Our target is a transcriptional regulator of the ANR family, from Enterobacteriaceae. The site on it is a helical surface, where aromatic and aliphatic side chains lie among charged ones, many of them arginines.

The target's sequence: MKMYIKNNRQQEAKACHYRQAGKRAVILEVRGFWMEAAEAWRRAACIAPRTDWQLFARKRAEHCHRRCRGRV

We began with this 82-residue minibinder: LSFRERRRAELTKVLSKLYEAVEKGDAKRAKKLIKELAKVAKKFGTPKSVVEIARQFADAYLNEGSGDYLDFLGVLIDEIVQ

Backbone model:
């Protein structure tokens, strides 16, 4: 029971950090700071507590990186 | 009302409806609201890339149901309507 409760708090802490990183990344992306947004999404992917969250953040980082390269 | 105040009012109206539709899982209504958002955004000079980001976060939530995508849509909305 204590091990389960401890693991839930670790998951909540990781989810909180992911949201903070993603929130920053969203703001940077909206403002057009593509390199900074890509870096912020990569950080979010690093801390993601779930694989689907990690893949989402990695996909966003790639999208921002392509925009950074000025391809449109 | 100033340009900024009118922009905020109209974008907030569309975006709050979009948020609600996405939260409820109403994909058909969300799709219609993305089209309306595109029209309002064009009217006030909000970049097309911002509308595309909103669509992508909405689609992610509707497809996977993770509350984080809805939270990111909320952050996006707050940033757009400043």
């Amino acid at each position: 029971m204590k091990m389960y409760i401890k693991n839930n708090r670790q998951q909540e802490a990781k989810a909180c950090h992911y949201r903070q990183a993603g929130k920053r990344a969203v703001i940077l992306e909206v403002r057009g700071f593509w390199m900074e947004a890509a870096e912020a999404w990569r950080r979010a992917a690093c801390i993601a507590p779930r694989t689907d969250w990690q893949l989402f953040a990695r996909k966003r980082a790639e999208h921002c990186h392509r925009r950074c390269r000025g391809r449109v | 009302l100033s340009f900024r105040e009118r922009r905020r009012a109209e974008l907030t109206k569309v975006l709050s409806k979009l948020y609600e539709a996405v939260e409820k899982g109403d994909a058909k209504r969300a799709k219609k609201l993305i089209k309306e958002l595109a029209k309002v955004a064009k009217k006030f000079g909000t970049p097309k890339s911002v509308v595309e980001i909103a669509r992508q976060f909405a689609d992610a939530y509707l497809n996977e149901g993770s509350g984080d995508y809805l939270d990111f849509l909320g952050v996006l909305i707050d940033e757009i309507v400043q």

All the structures and effects that follow were predicted by computer, and none was measured in an experiment.

At the start, the binder met the target mainly through its third and fourth helices. From helix 3, F57 rested against target V26, W41 and F56. From helix 4, F72 lay across target Y18, R19, G22, V26 and W41, while D68 and D71 both formed salt bridges with target R19. Each round was built on the running best and compared with it.

The first round combined F57I/Y69F/L76D, and predicted binding was weaker. The variant could not be placed on the target with confidence, so we can reason only from the old contacts. F57I removed an aromatic ring, Y69F took the hydroxyl from a side chain touching target F56, and L76D put a charge where leucine had met target V26. That charge was a plausible liability, but the three effects could not be separated.

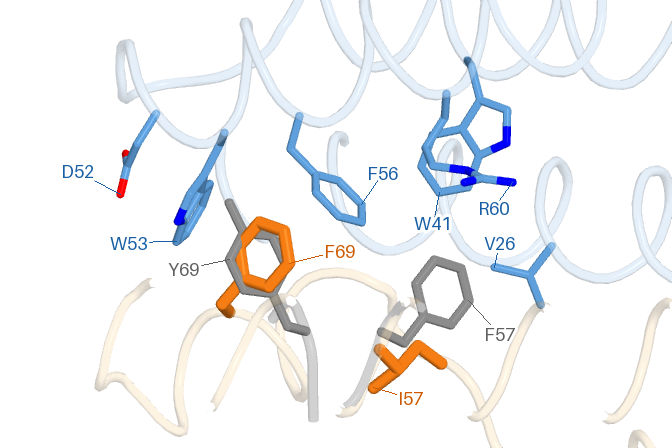
Y69F and F57I laid onto the earlier pose near target V26, W41 and F56, with old side chains in gray, new ones in orange and target residues in blue. These views use one predicted model apiece and draw its polar contacts as dashes; some don't hold up in repeat predictions, and the text doesn't count them.

Round two, G25N/Y69F/F72P, was also predicted to bind more weakly, again without a reliable pose. Binder G25 sat in a loop with no lasting target contact. F72P, however, replaced a broadly engaged ring with proline, which tends to disrupt helices. It was the natural suspect, although it was never tried alone.

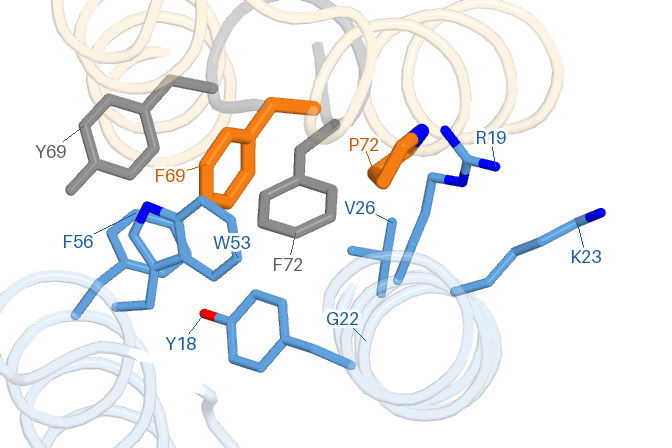
F72P and Y69F, with target residues including Y18, G22, V26 and F56.

In round three, Q56D on helix 3 was predicted to be tolerated, with no clear gain. Glutamine had leaned on target R60 and hydrogen-bonded to it, and aspartate made a salt bridge instead. One polar interaction apparently stood in for another, and the starting design remained the running best.

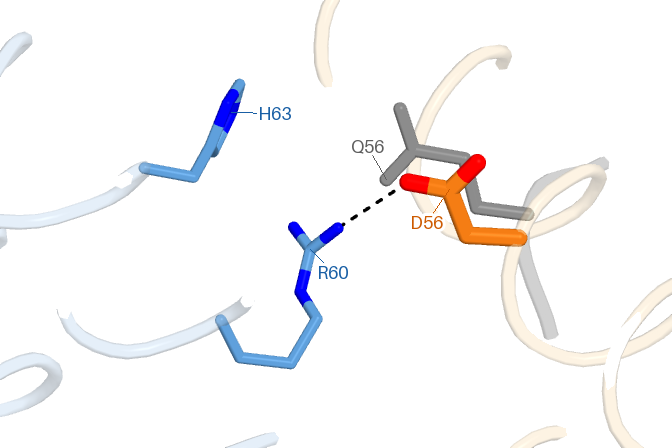
Q56D beside target R60 and H63.

Round four brought D71H on helix 4, and predicted binding was much stronger. The salt bridge to target R19 gave way to a histidine lying against that arginine. Why might that help? An exposed salt bridge often earns little, because both partners must shed water to form it, whereas a ring offers arginine a broad surface. The change may also have eased repulsion from binder D68. D71H was carried forward.

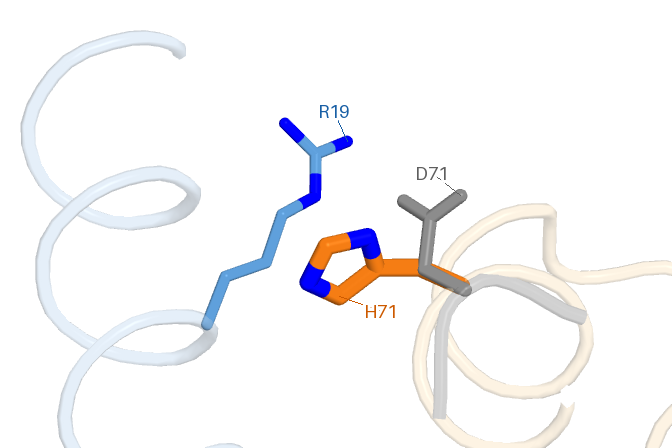
D71H beside target R19.

With G67E in round five, the design was predicted to bind more weakly. Neither glycine nor glutamate at this helix 4 position held a steady contact with the target, so the contacts offered no explanation. The running best kept its glycine.

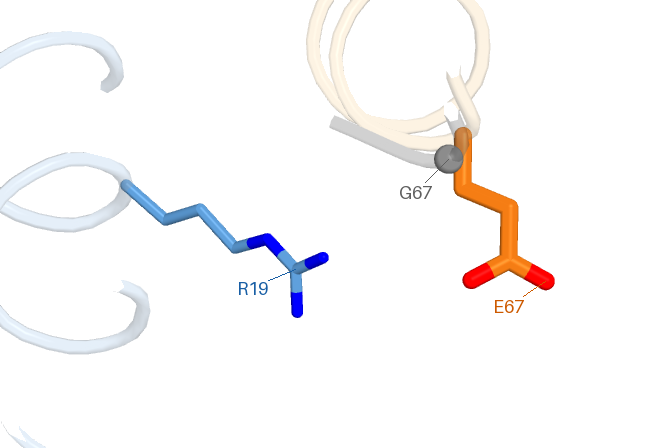
G67E, with target R19 nearby.

Round six tried A60K on helix 3, which was predicted to be severely damaging. Alanine had sat against the ring of target F56, and with lysine there was no dependable model of the complex. A long, charged side chain probably could not be accommodated where a methyl group had fitted.

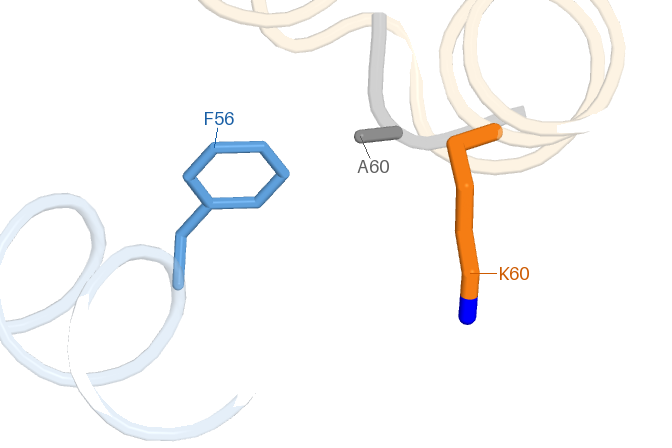
A60K and target F56.

In round seven, D68L on helix 4 made predicted binding stronger. Aspartate had touched target Y18, R19 and W53, with a salt bridge to R19, while leucine kept only the aromatic partners. Hydrogen bonds from binder S66 to target W53 and from binder Y69 to the backbone of target D52 also disappeared. A nonpolar side chain against those rings seems to have outweighed the losses, and D68L joined D71H in the running best.

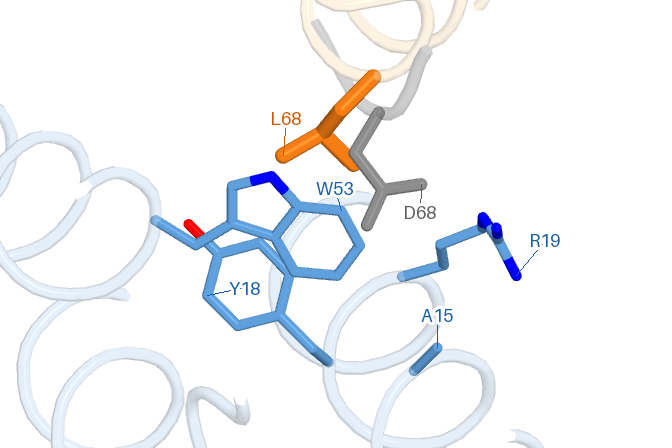
D68L among target A15, Y18, R19 and W53.

Round eight, L76Q, gave far weaker predicted binding. This helix 4 leucine had contacted target V26 and V30, and glutamine reached only V30. Binder F72 also lost touch with target W41 and F56, and gains elsewhere, including a hydrogen bond from binder H71 to target R19, did not compensate. The polar amide likely suited the valines poorly and unsettled the neighbouring packing.

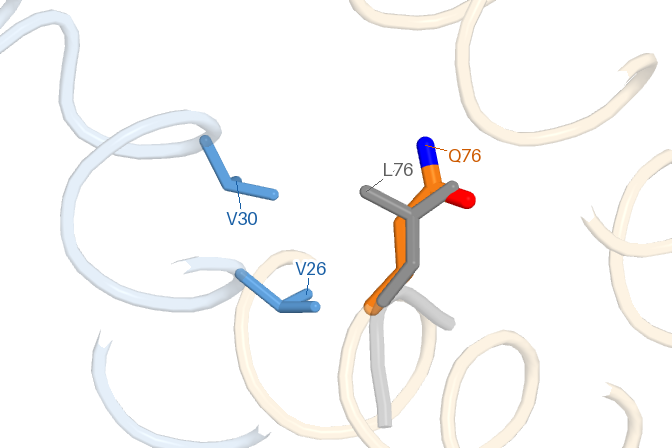
L76Q facing target V26 and V30.

Round nine returned to G67E, and this time the design was predicted to bind much more tightly. The glutamate still had no steady partner on the target, but other contacts moved. Binder V50 reached target V30, binder Q56 hydrogen-bonded to target H63, and binder L68 met target F56, while binder S49, F57 and L76 parted from target W34, F56 and V30, respectively.

Notice that the only sequence difference from round five was leucine at position 68. Perhaps glutamate was unfavorable next to an acidic D68 and useful once that charge had gone, though the contacts did not establish a mechanism. G67E was kept.

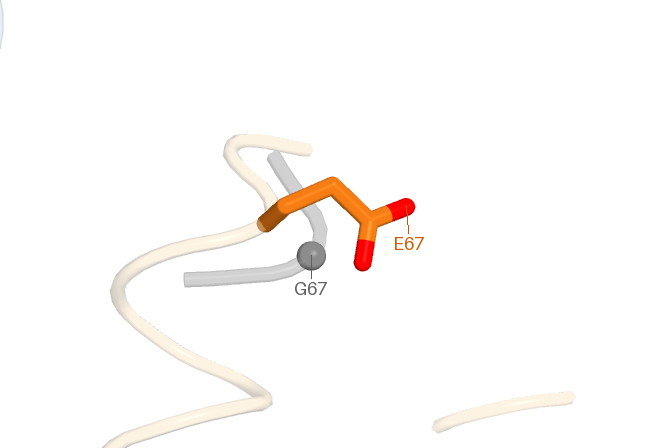
G67E, with no target residue close enough to be drawn.

L68K, in round ten, was predicted to be highly damaging. Lysine still touched target Y18 and W53 but lost target F56, and the hydrogen bond from binder Q56 to target H63 went too. Leucine had now outperformed both an acid and a base here, suggesting that this aromatic patch preferred an uncharged, hydrophobic partner.

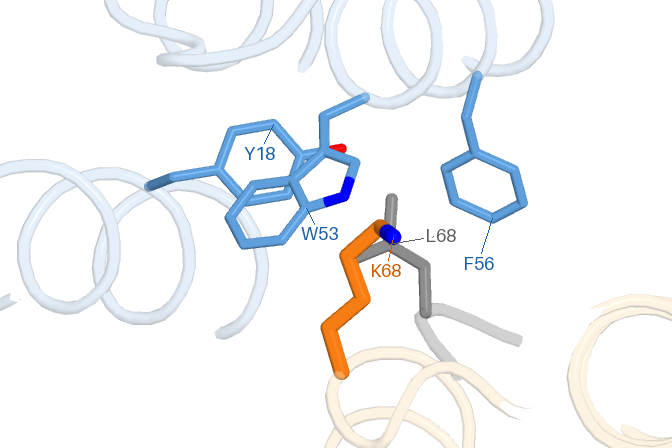
L68K with target Y18, W53 and F56.

Round eleven made V50M on helix 3, and predicted binding weakened. Both side chains touched target V30, so the contacts left this result unexplained. Methionine's greater flexibility may have carried a cost. Valine stayed.

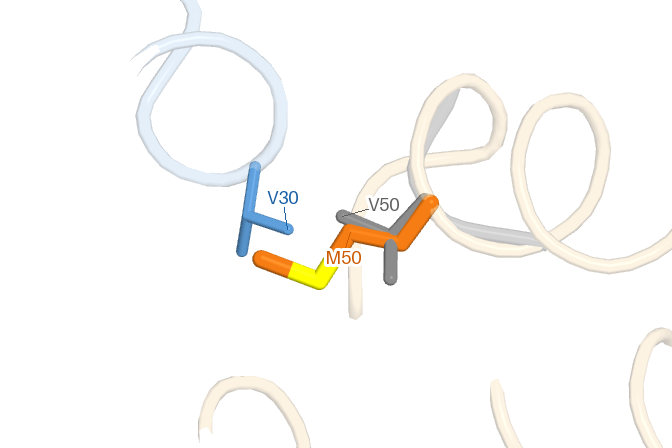
V50M next to target V30.

Round twelve combined F57Y/L68I/L76A, a set predicted to be advantageous. In the running best, F57 had contacted target V26 and R60. Tyrosine kept those, added target E29, W41 and F56, and hydrogen-bonded to E29 and R60. Isoleucine at 68 retained target Y18 and W53 and exchanged F56 for R19, while alanine at 76 only grazed target V26 and V30, where leucine had rested on V26.

Tyrosine offered an appealing explanation, with a ring for the nonpolar surface and a hydroxyl for the charged residues beside it. But no variant isolated it, so the credit belonged to the set, and all three substitutions were carried forward.

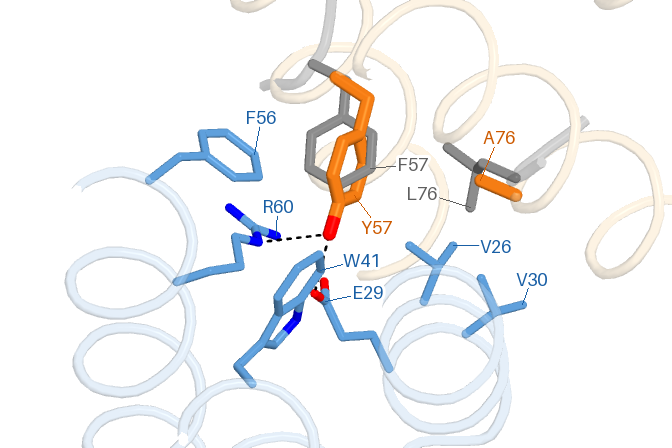
F57Y and L76A with target V26, E29, V30, W41, F56 and R60.

In round thirteen, S49E on helix 3 left predicted binding about the same. Serine had touched target W34, whereas glutamate formed a salt bridge with target R67. As with Q56D, a new charge pair brought no clear benefit, and the substitution was not kept.

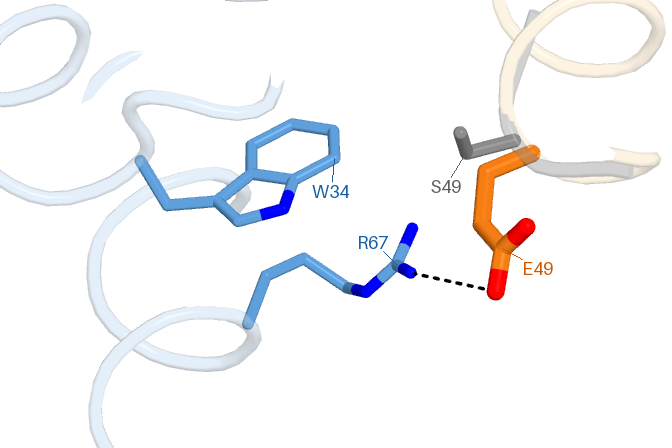
S49E near target W34 and R67.

Round fourteen, I53V, was predicted to be tolerated. Isoleucine on helix 3 had lain against target E29 and V30, and the shorter valine only brushed those and W34. Close packing here apparently contributed little, and the running best stood.

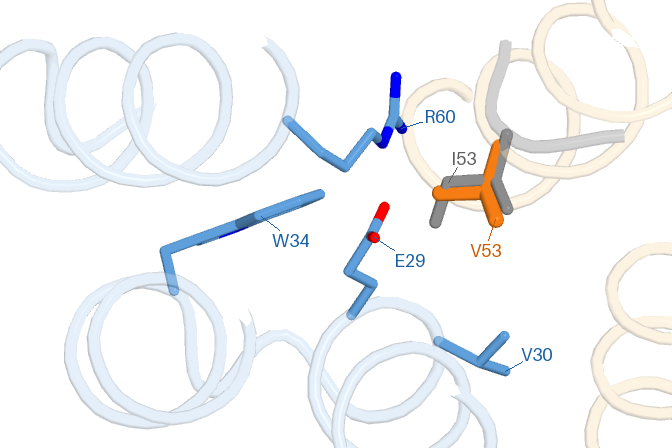
I53V with target E29, V30, W34 and R60.

For A60G/A76Q/I80N in round fifteen, predicted binding was much weaker. Glycine gave up alanine's contact with target F56, glutamine at 76 pressed against target V30, and asparagine at 80 on helix 4 lost isoleucine's contact with V30 and merely skimmed target R31. The binder shifted on the target, and its Y57 no longer lay against target E29 and W41. Loss of nonpolar surface was a reasonable explanation, consistent with L76Q, but no single substitution could be blamed.

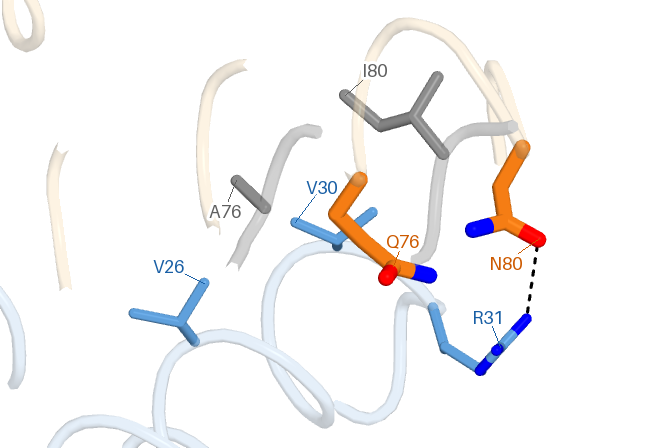
A76Q and I80N near target V26, V30 and R31.

Round sixteen reversed a charge on helix 4 with E79R, and predicted binding was essentially unchanged. Glutamate had touched target I27, V30 and R31, forming a salt bridge with R31. Arginine stayed against V30 and R31 despite the like charges, perhaps because water screened them. It was not carried forward.

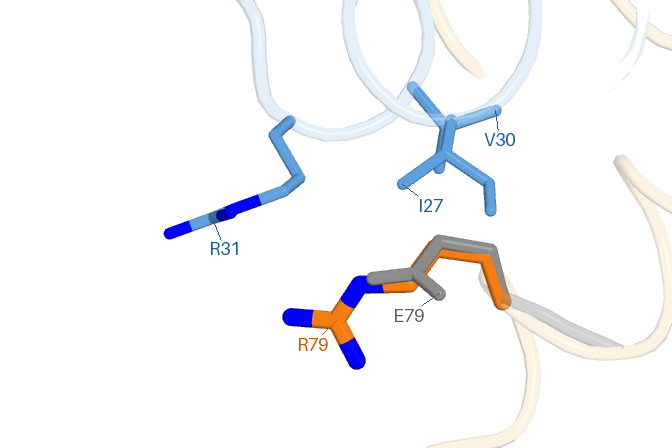
E79R with target I27, V30 and R31.

In round seventeen, E79Q was predicted to bind about as tightly as the running best, which stayed in place. Glutamine kept the contacts with target I27 and V30 and replaced the salt bridge with a hydrogen bond to R31. Negative, positive and neutral side chains had fared alike, so charge seemed to matter little here.

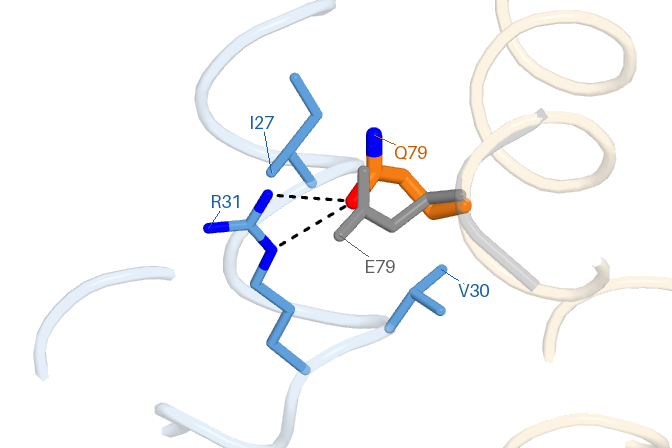
E79Q with target I27, V30 and R31.

The best design overall was therefore the one from round twelve. It carried F57Y/G67E/L76A together with D68I and D71H relative to the start, had a confidently modelled interface, and was predicted to bind much more tightly than the starting design.

Its sequence: LSFRERRRAELTKVLSKLYEAVEKGDAKRAKKLIKELAKVAKKFGTPKSVVEIARQYADAYLNEGSEIYLHFLGVAIDEIVQ

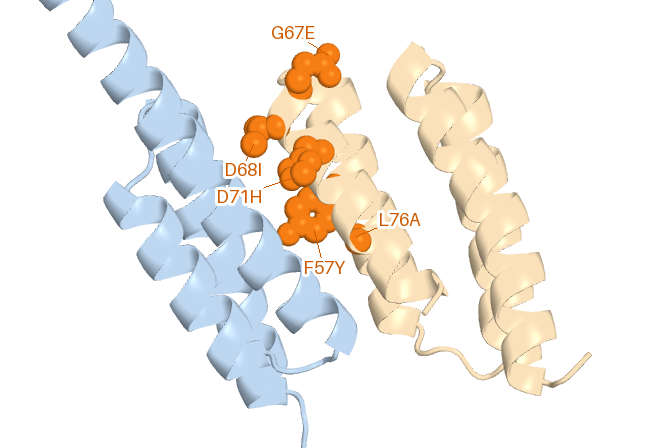
The whole final complex, with the target in pale blue, the binder in pale orange and the side chains that differ from the start as orange spheres.

So what did this target want from a binder? The predictions favored an aromatic centre, with binder Y57 and F72 both meeting target V26, W41 and F56, and the tyrosine also hydrogen-bonding to target E29 and R60, although neither position was varied alone. Around that centre, they favored a small alanine at 60 against target F56, an aliphatic side chain at 68 against target Y18 and W53, and histidine over aspartate at 71 beside target R19. Binder V75 and I80 covered the target's V26, I27 and V30, with leucine or alanine acceptable at 76. Glutamate at 67 helped only after the neighbouring aspartate had been replaced.

The predictions argued against lysine at 60, either charge at 68 and a polar side chain at 76, and, less certainly, against proline at 72 or asparagine at 80. Positions 49, 53, 56 and 79 accepted the changes tried. For all the arginines on this surface, the predictions favored well-fitted rings and nonpolar side chains over additional salt bridges.